# Nanobody mutations against a bacterial lipocalin-like protein

The target was a bacterial lipocalin-like domain-containing protein.

Target sequence: MITAEDVHGTWRLTAVRAVDASGAPLPDPYGPVPMGRLVLRPDGRMIAMVSDGRTALPPGAVRAYASYCGNYVVEDATLKTLVDAAHLPSMVGTIAVRRLELHDGELSLLPPRQPDGRQHDLRWERAGPA

Starting nanobody, numbered sequentially along the chain: QVQLQESGGGLVQAGGSLRLSCAASGGTKDITVMAWFRQAPGKAREFAAGIFPLFRKTDYEDSVKGRFTISRDNAKNTMYLQMNSLKPEDTAVYYCAATDDEDNVRVGDEDNMDYWGKGTQVTVSS

Structure prediction before any mutation:
């Protein structure tokens, strides 16, 4: 069972994949060059940010971006964060829930399925010691 | 489901102290927020204090901050509100409330609370 100690530290985003309700692949939600950092401190504080990392986007495109921070715990292989700041104000004062999978040093963060059944999978590698 | 029962209300002189208790039973492992709300005569019910048990985080309405302390004894499934330096303005029926919702939980939003106690009267005389 994954614990907070298993996931302490600083993580670099390597991929964000998406599937539809049937499990069929969708275009990558943060483009071909995702950029992000996830910091999970031993004191129970965390911050995450994820962005389309391309230097230039197509004309008219809006850069995909998400961020939040707060107090976290790991319970039943699930990362739960009581959000105190976020890119979306509506997240503040809520609990963000992400399922955790850890395979050969790669961390997957899985948010809940969206209302239309889409599932994102954010993949991370360690960027260095906590 | 979750059942809540308040106790500890009563009459106290201004400057005094009271400790309210809220005993929880039923599916208490899933509770994400517990809170105290209060309703003064002729007024809307308002948030007083709240706790996120999993995160050990507490929030207070500004007028009670520094005077009230919320806590929880997980072994007894009981939430407490220690009320010090009581003022006549604190006179109200105090309600214990809780929810097990994880997605849209704000301690100060009574509409998100799923479970309510029957209330306990606190009266602060001058």
């Amino acid at each position: 069972m994954i614990t907070a100690e298993d996931v302490h530290g600083t993580w670099r985003l390597t991929a964000v994949r998406a599937v539809d309700a049937s499990g069929a692949p969708l275009p990558d939600p943060y483009g071909p060059v995702p950029m992000g950092r996830l910091v999970l401190r031993p004191d129970g504080r965390m911050i995450a940010m994820v962005s389309d990392g391309r230097t230039a986007l197509p004309p008219g495109a809006v850069r995909a971006y998400a961020s939040y921070c707060g107090n976290y715990v790991v319970e039943d292989a699930t990362l739960k964060t009581l959000v105190d700041a976020a890119h979306l104000p509506s997240m503040v004062g809520t609990i963000a829930v992400r399922r955790l999978e850890l395979h050969d040093g790669e961390l997957s963060l899985l948010p809940p399925r969206q209302p239309d059944g889409r599932q994102h999978d954010l993949r991370w590698e360690r960027a260095g010691p906590a | 489901q979750v059942q809540l029962q308040e106790s500890g209300g009563g009459l106290v002189q201004a400057g005094g102290s009271l400790r309210l208790s809220c005993a929880a039973s039923g599916g208490t492992k899933d509770i994400t927020v517990m809170a105290w709300f209060r309703q003064a005569p002729g007024k809307a019910r308002e948030f007083a204090a709240g706790i996120f048990p999993l995160f050990r985080k507490t929030d207070y309405e500004d007028s009670v901050k520094g005077r009230f302390t919320i806590s929880r004894d997980n072994a007894k499934n009981t939430m407490y509100l220690q009320m010090n330096s009581l003022k006549p303005e604190d006179t109200a029926v105090y309600y214990c409330a809780a929810t097990d919702d994880e997605d849209n939980v704000r301690v100060g939003d009574e509409d998100n609370m799923d479970y309510w106690g029957k209330g306990t009267q606190v009266t602060v005389s001058s």

Every structure and outcome here came from computation, and none was measured at the bench.

## Round 1: p.Leu54Phe

In the nanobody's CDR2, p.Leu54Phe was predicted to be harmful. Leucine had rested against the target's Val73 and Glu75, whereas the phenylalanine variant could not be placed reliably on the target. A rigid ring may have been too bulky for that spot. The starting sequence remained the working design.

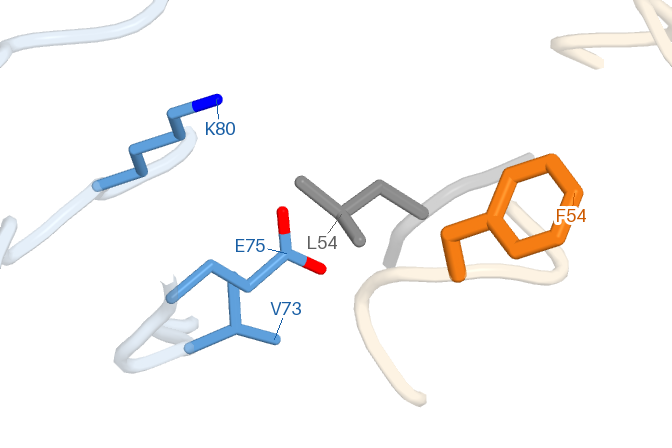
Close-up of p.Leu54Phe, with the old side chain in gray, the new one in orange and target Val73, Glu75 and Lys80 in blue. These views use one predicted model apiece and draw its polar contacts as dashes; the text counts only contacts that most of the models share.

## Round 2: p.Phe52Leu

The CDR2 mutation p.Phe52Leu was predicted to be very helpful and entered the working design. Phenylalanine had touched target Leu82, but leucine met Ile95 instead. Binder Phe55 lost touch with target Asn71 and Tyr72, while Asp103 in CDR3 gained contact with target Val97 and Pro112, including a hydrogen bond to the Val97 backbone. The smaller side chain plausibly let both loops settle differently.

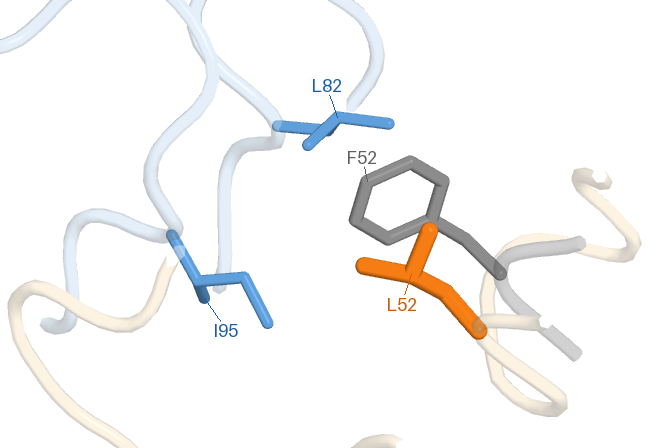
p.Phe52Leu with target Leu82 and Ile95.

## Round 3: p.Phe55Leu

Making the same substitution further along CDR2, p.Phe55Leu, was predicted to be very harmful. The ring had lain across target Lys80, Thr81, Leu82 and Ile95, and without it no trustworthy complex emerged. Leucine, though hydrophobic, probably could not cover this broad patch of strands. Phe55 stayed.

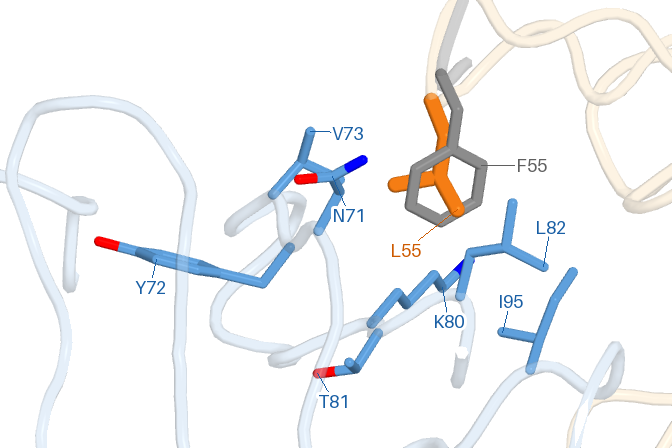
p.Phe55Leu with target residues including Lys80, Thr81, Leu82 and Ile95.

## Round 4: p.Arg106Gly

In CDR3, p.Arg106Gly came out as harmful in the prediction and was dropped. Arginine had hydrogen-bonded to the backbone of target Ser90 and Val92 and leaned on Thr94, while glycine made no lasting contact. Other contacts shifted too: binder Lys57 left target Leu82, and binder Glu102 lost its salt bridge to target Lys80. Glycine may have loosened the loop, so the lost hydrogen bonds were not necessarily the cause.

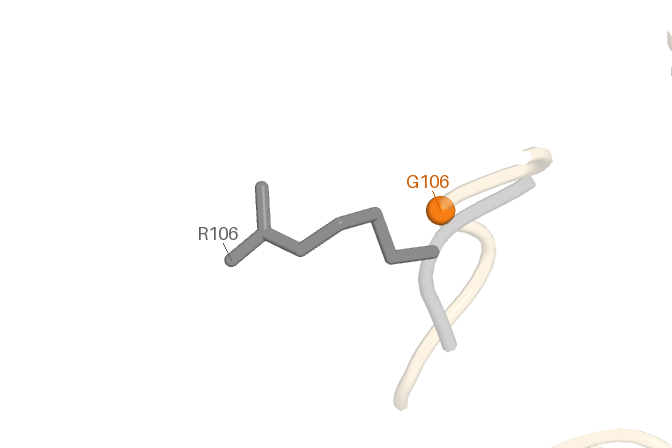
p.Arg106Gly with the old binder laid onto the new pose and no target residue close enough to draw.

## Round 5: p.Asn104Gly

Another CDR3 glycine, p.Asn104Gly, was predicted to be helpful and was carried forward. Both residues formed a backbone-to-backbone hydrogen bond with target Ile95, so the contacts did not explain the gain. Glycine tolerates backbone angles that strain other residues, which may have eased the fit against this strand.

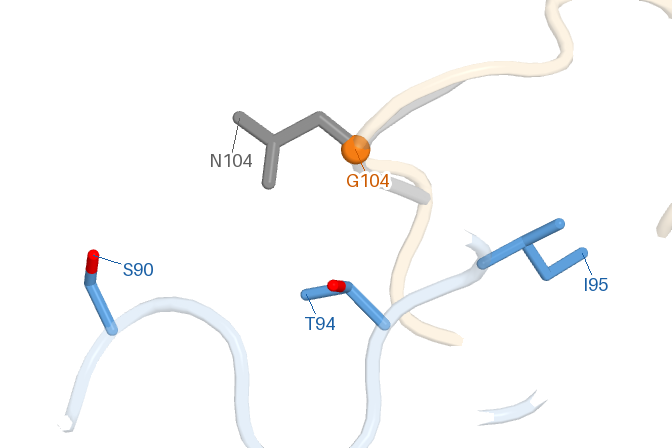
p.Asn104Gly with target Ser90, Thr94 and Ile95.

## Round 6: p.Gly104Pro

At the same position, p.Gly104Pro was predicted to be very harmful. Glycine had paired with the backbone of target Ile95, but the proline variant had no dependable docking arrangement. Proline lacks an amide hydrogen and restricts the backbone, and either feature could have spoiled that pairing. Glycine was kept.

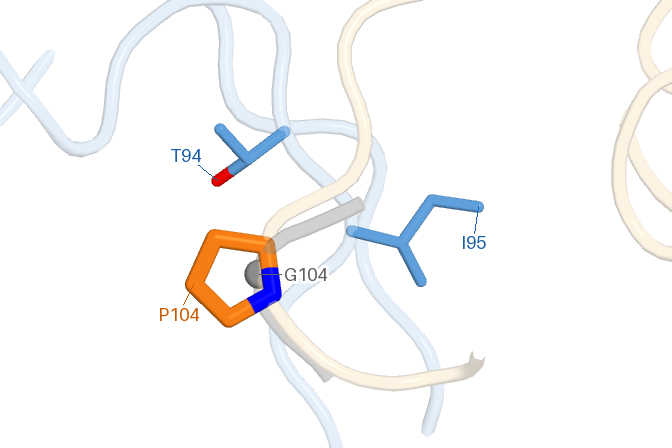
p.Gly104Pro with target Thr94 and Ile95.

## Round 7: p.Asp103Tyr

The prediction for p.Asp103Tyr in CDR3 was strongly harmful, so aspartate stayed. It had formed a salt bridge with target Arg98, hydrogen-bonded to the Val97 backbone and touched Val97 and Pro112. Tyrosine retained only the Pro112 contact, and binder Gly104 lost its hydrogen bond to target Ile95. A large neutral ring apparently could not stand in for the carboxylate.

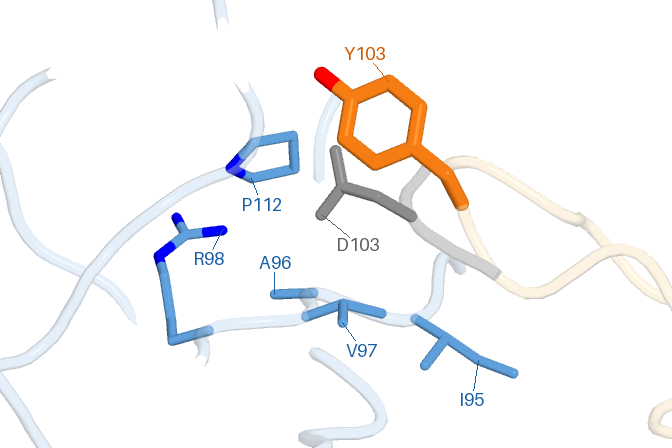
p.Asp103Tyr with target Ile95, Ala96, Val97, Arg98 and Pro112.

## Round 8: p.Asp103Glu

Lengthening the acid with p.Asp103Glu was predicted to be helpful, and it joined the working design. Glutamate preserved the hydrogen bond to target Val97, the Arg98 salt bridge and the Pro112 contact, although it no longer nestled against Val97. With no new partner to explain the gain, the extra methylene may simply have given the carboxylate a more comfortable reach.

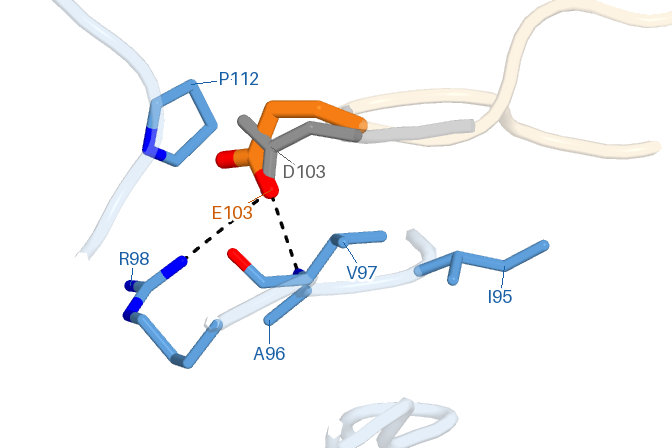
p.Asp103Glu with target Ile95, Ala96, Val97, Arg98 and Pro112.

## Round 9: p.Glu103Val

p.Glu103Val was predicted to be very harmful and was discarded. Valine sat against target Val97 and Pro112 but gave up glutamate's backbone hydrogen bond and its salt bridge to Arg98. Taken with the tyrosine result, this suggested that the site favored a negative charge over nonpolar contact.

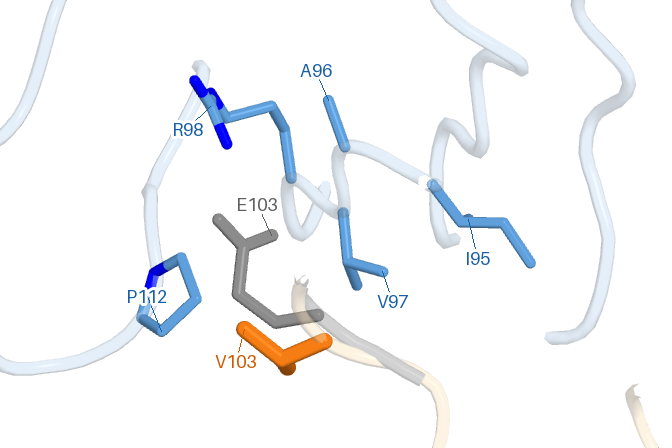
p.Glu103Val with target Ile95, Ala96, Val97, Arg98 and Pro112.

## Round 10: p.Glu102Asp

Shortening the neighboring CDR3 acid, p.Glu102Asp, was predicted to be harmless, with no clear gain. Either residue formed a salt bridge with target Lys80 and touched Val97. Aspartate avoided glutamate's close approach to the like-charged target Glu75, but also lost its snug contact along Lys80. These effects may have canceled out, and Glu102 remained.

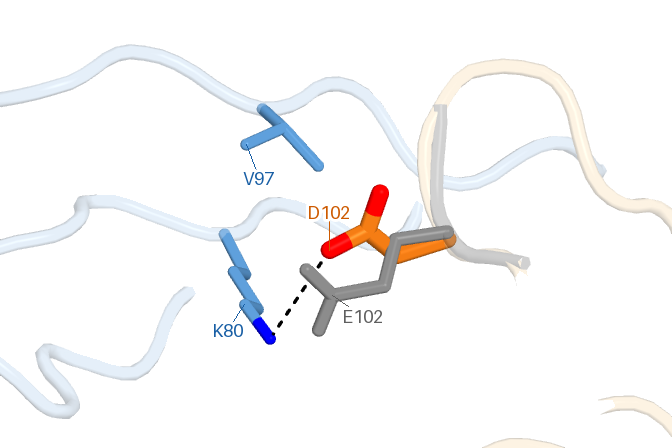
p.Glu102Asp with target Lys80 and Val97.

## Round 11: p.Phe55Ser

Back in CDR2, p.Phe55Ser was predicted to be very harmful and was not kept. Small, polar serine replaced the ring that had covered target Lys80, Thr81, Leu82 and Ile95, and the complex could no longer be modelled with confidence. As with leucine, the likely problem was the loss of a wide hydrophobic face.

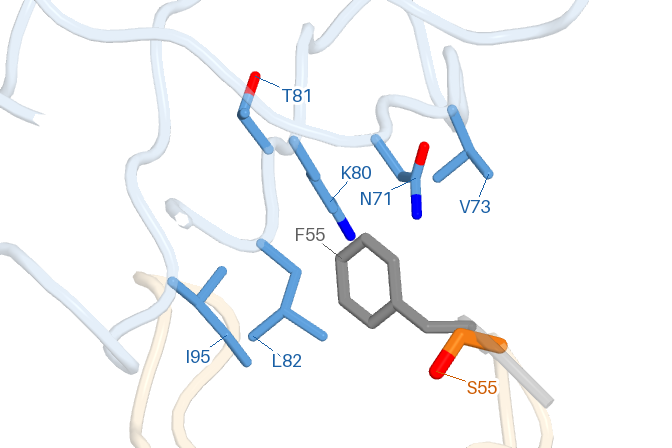
p.Phe55Ser laid onto the earlier design's pose, with target Asn71, Val73, Lys80, Thr81, Leu82 and Ile95.

## Round 12: p.Gly108Asn

The CDR3 mutation p.Gly108Asn was predicted to be harmless, leaving the design about where it was. Neither residue touched the target consistently, which probably explained the indifference. The working design kept glycine.

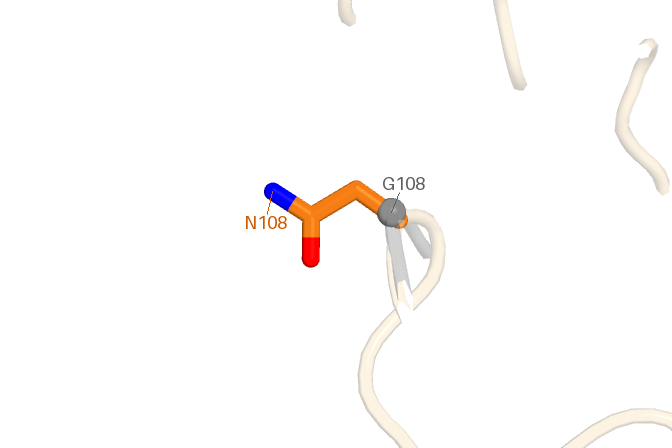
p.Gly108Asn, with no target residue close enough to draw.

## Round 13: p.Arg106Asn

For p.Arg106Asn, the predicted effect was harmless but not helpful, and arginine was retained. Asparagine traded the hydrogen bonds to target Ser90 and Val92, along with the Thr94 contact, for contact with Gly93. Binder Leu52 also moved from target Ile95 to Leu82. Arginine's hydrogen bonds thus looked dispensable, and the earlier glycine penalty more likely reflected flexibility or having no side chain at all.

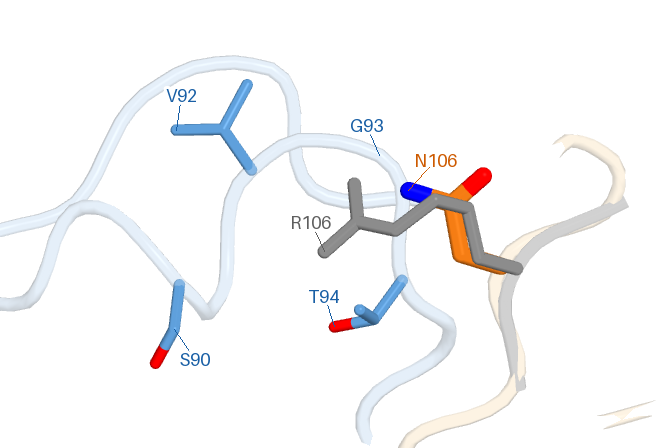
p.Arg106Asn with target Ser90, Val92, Gly93 and Thr94.

## Round 14: p.Gly104Pro

Tried again, now beside Glu103, p.Gly104Pro was predicted to be very harmful and was set aside. This time proline only grazed target Thr94 and Ile95, and glycine's backbone hydrogen bond to Ile95 was gone. Binder Glu102 also eased away from target Glu75 and Lys80. That supported the idea that proline disrupted the pairing of loop and strand.

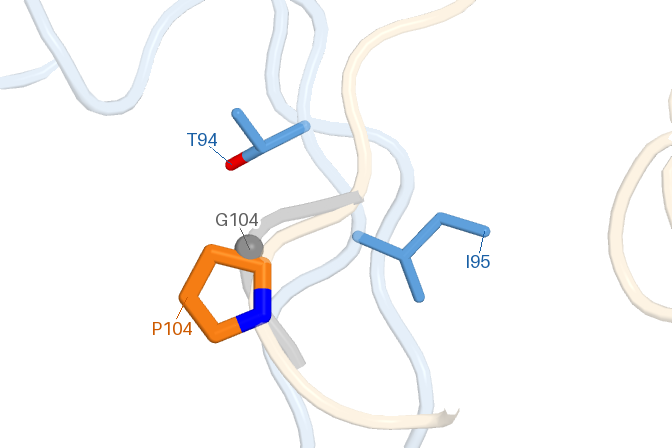
p.Gly104Pro with target Thr94 and Ile95.

## Round 15: p.Val105Leu

One position further along CDR3, p.Val105Leu was predicted to be very harmful, so valine stayed. Leucine preserved valine's backbone hydrogen bond with target Ile95 and even added contact with that residue, so the contacts did not account for the drop. Beta-branched valine favors an extended backbone and may have held the loop in better shape.

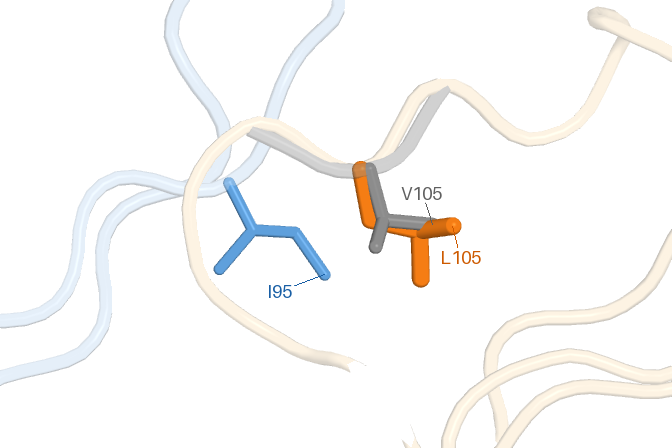
p.Val105Leu with target Ile95.

## Round 16: p.Val105Phe

The aromatic substitution p.Val105Phe was predicted to be very harmful and was rejected. Phenylalanine merely brushed target Gly93, Thr94 and Ile95, losing the backbone hydrogen bond, and binder Glu103 lost its salt bridge to target Arg98. Binder Phe55 reached target Asn71, Tyr72 and Val73, evidently without compensating. Both larger replacements suggested that compact valine suited this position.

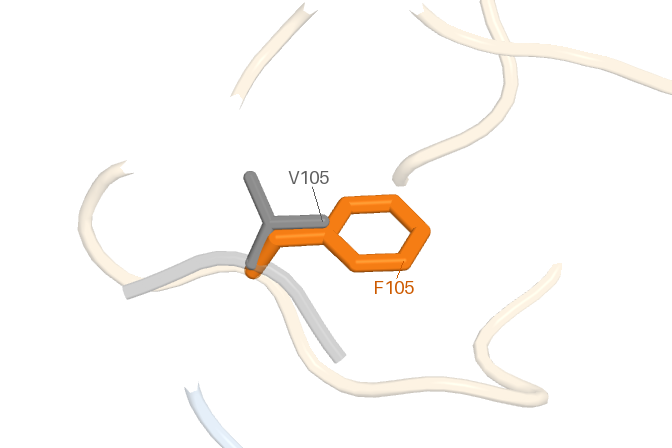
p.Val105Phe, with no target residue close enough to draw.

## The resulting design

The best design carried p.Phe52Leu/p.Asp103Glu/p.Asn104Gly. It was predicted to be far better than the start, with a confidently modelled interface.

Final sequence: QVQLQESGGGLVQAGGSLRLSCAASGGTKDITVMAWFRQAPGKAREFAAGILPLFRKTDYEDSVKGRFTISRDNAKNTMYLQMNSLKPEDTAVYYCAATDDEEGVRVGDEDNMDYWGKGTQVTVSS

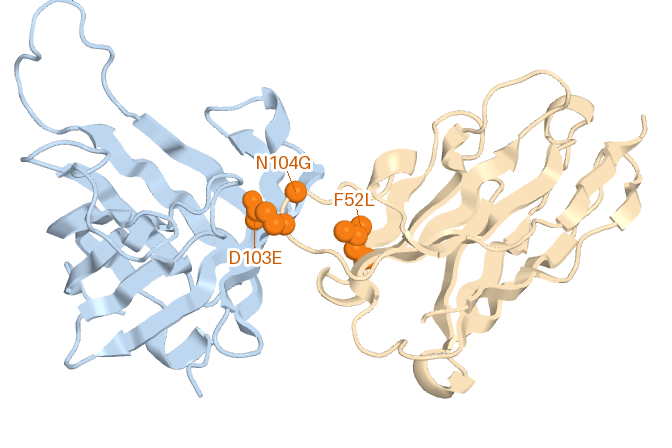
The whole final complex, with the target in pale blue, the binder in pale orange and side chains that differ from the start as orange spheres.

## What this target wanted from a binder

In CDR2, the predictions favored phenylalanine at 55, covering target Lys80, Thr81, Leu82 and Ile95, over smaller side chains. At 52 and 54 they favored leucine over an aromatic ring, facing target Ile95 and the Val73/Glu75 patch respectively.

In CDR3, they favored an acid at 103, preferably glutamate, to engage target Arg98 and the Val97 backbone. Glycine at 104 and valine at 105 best suited the backbone pairing with target Ile95. Either acid served at 102, opposite target Lys80. Position 106 accepted arginine or asparagine, and 108 accepted glycine or asparagine.

The changes to avoid in CDR3, according to these predictions, were tyrosine or valine at 103, proline at 104, larger hydrophobic residues at 105 and glycine at 106.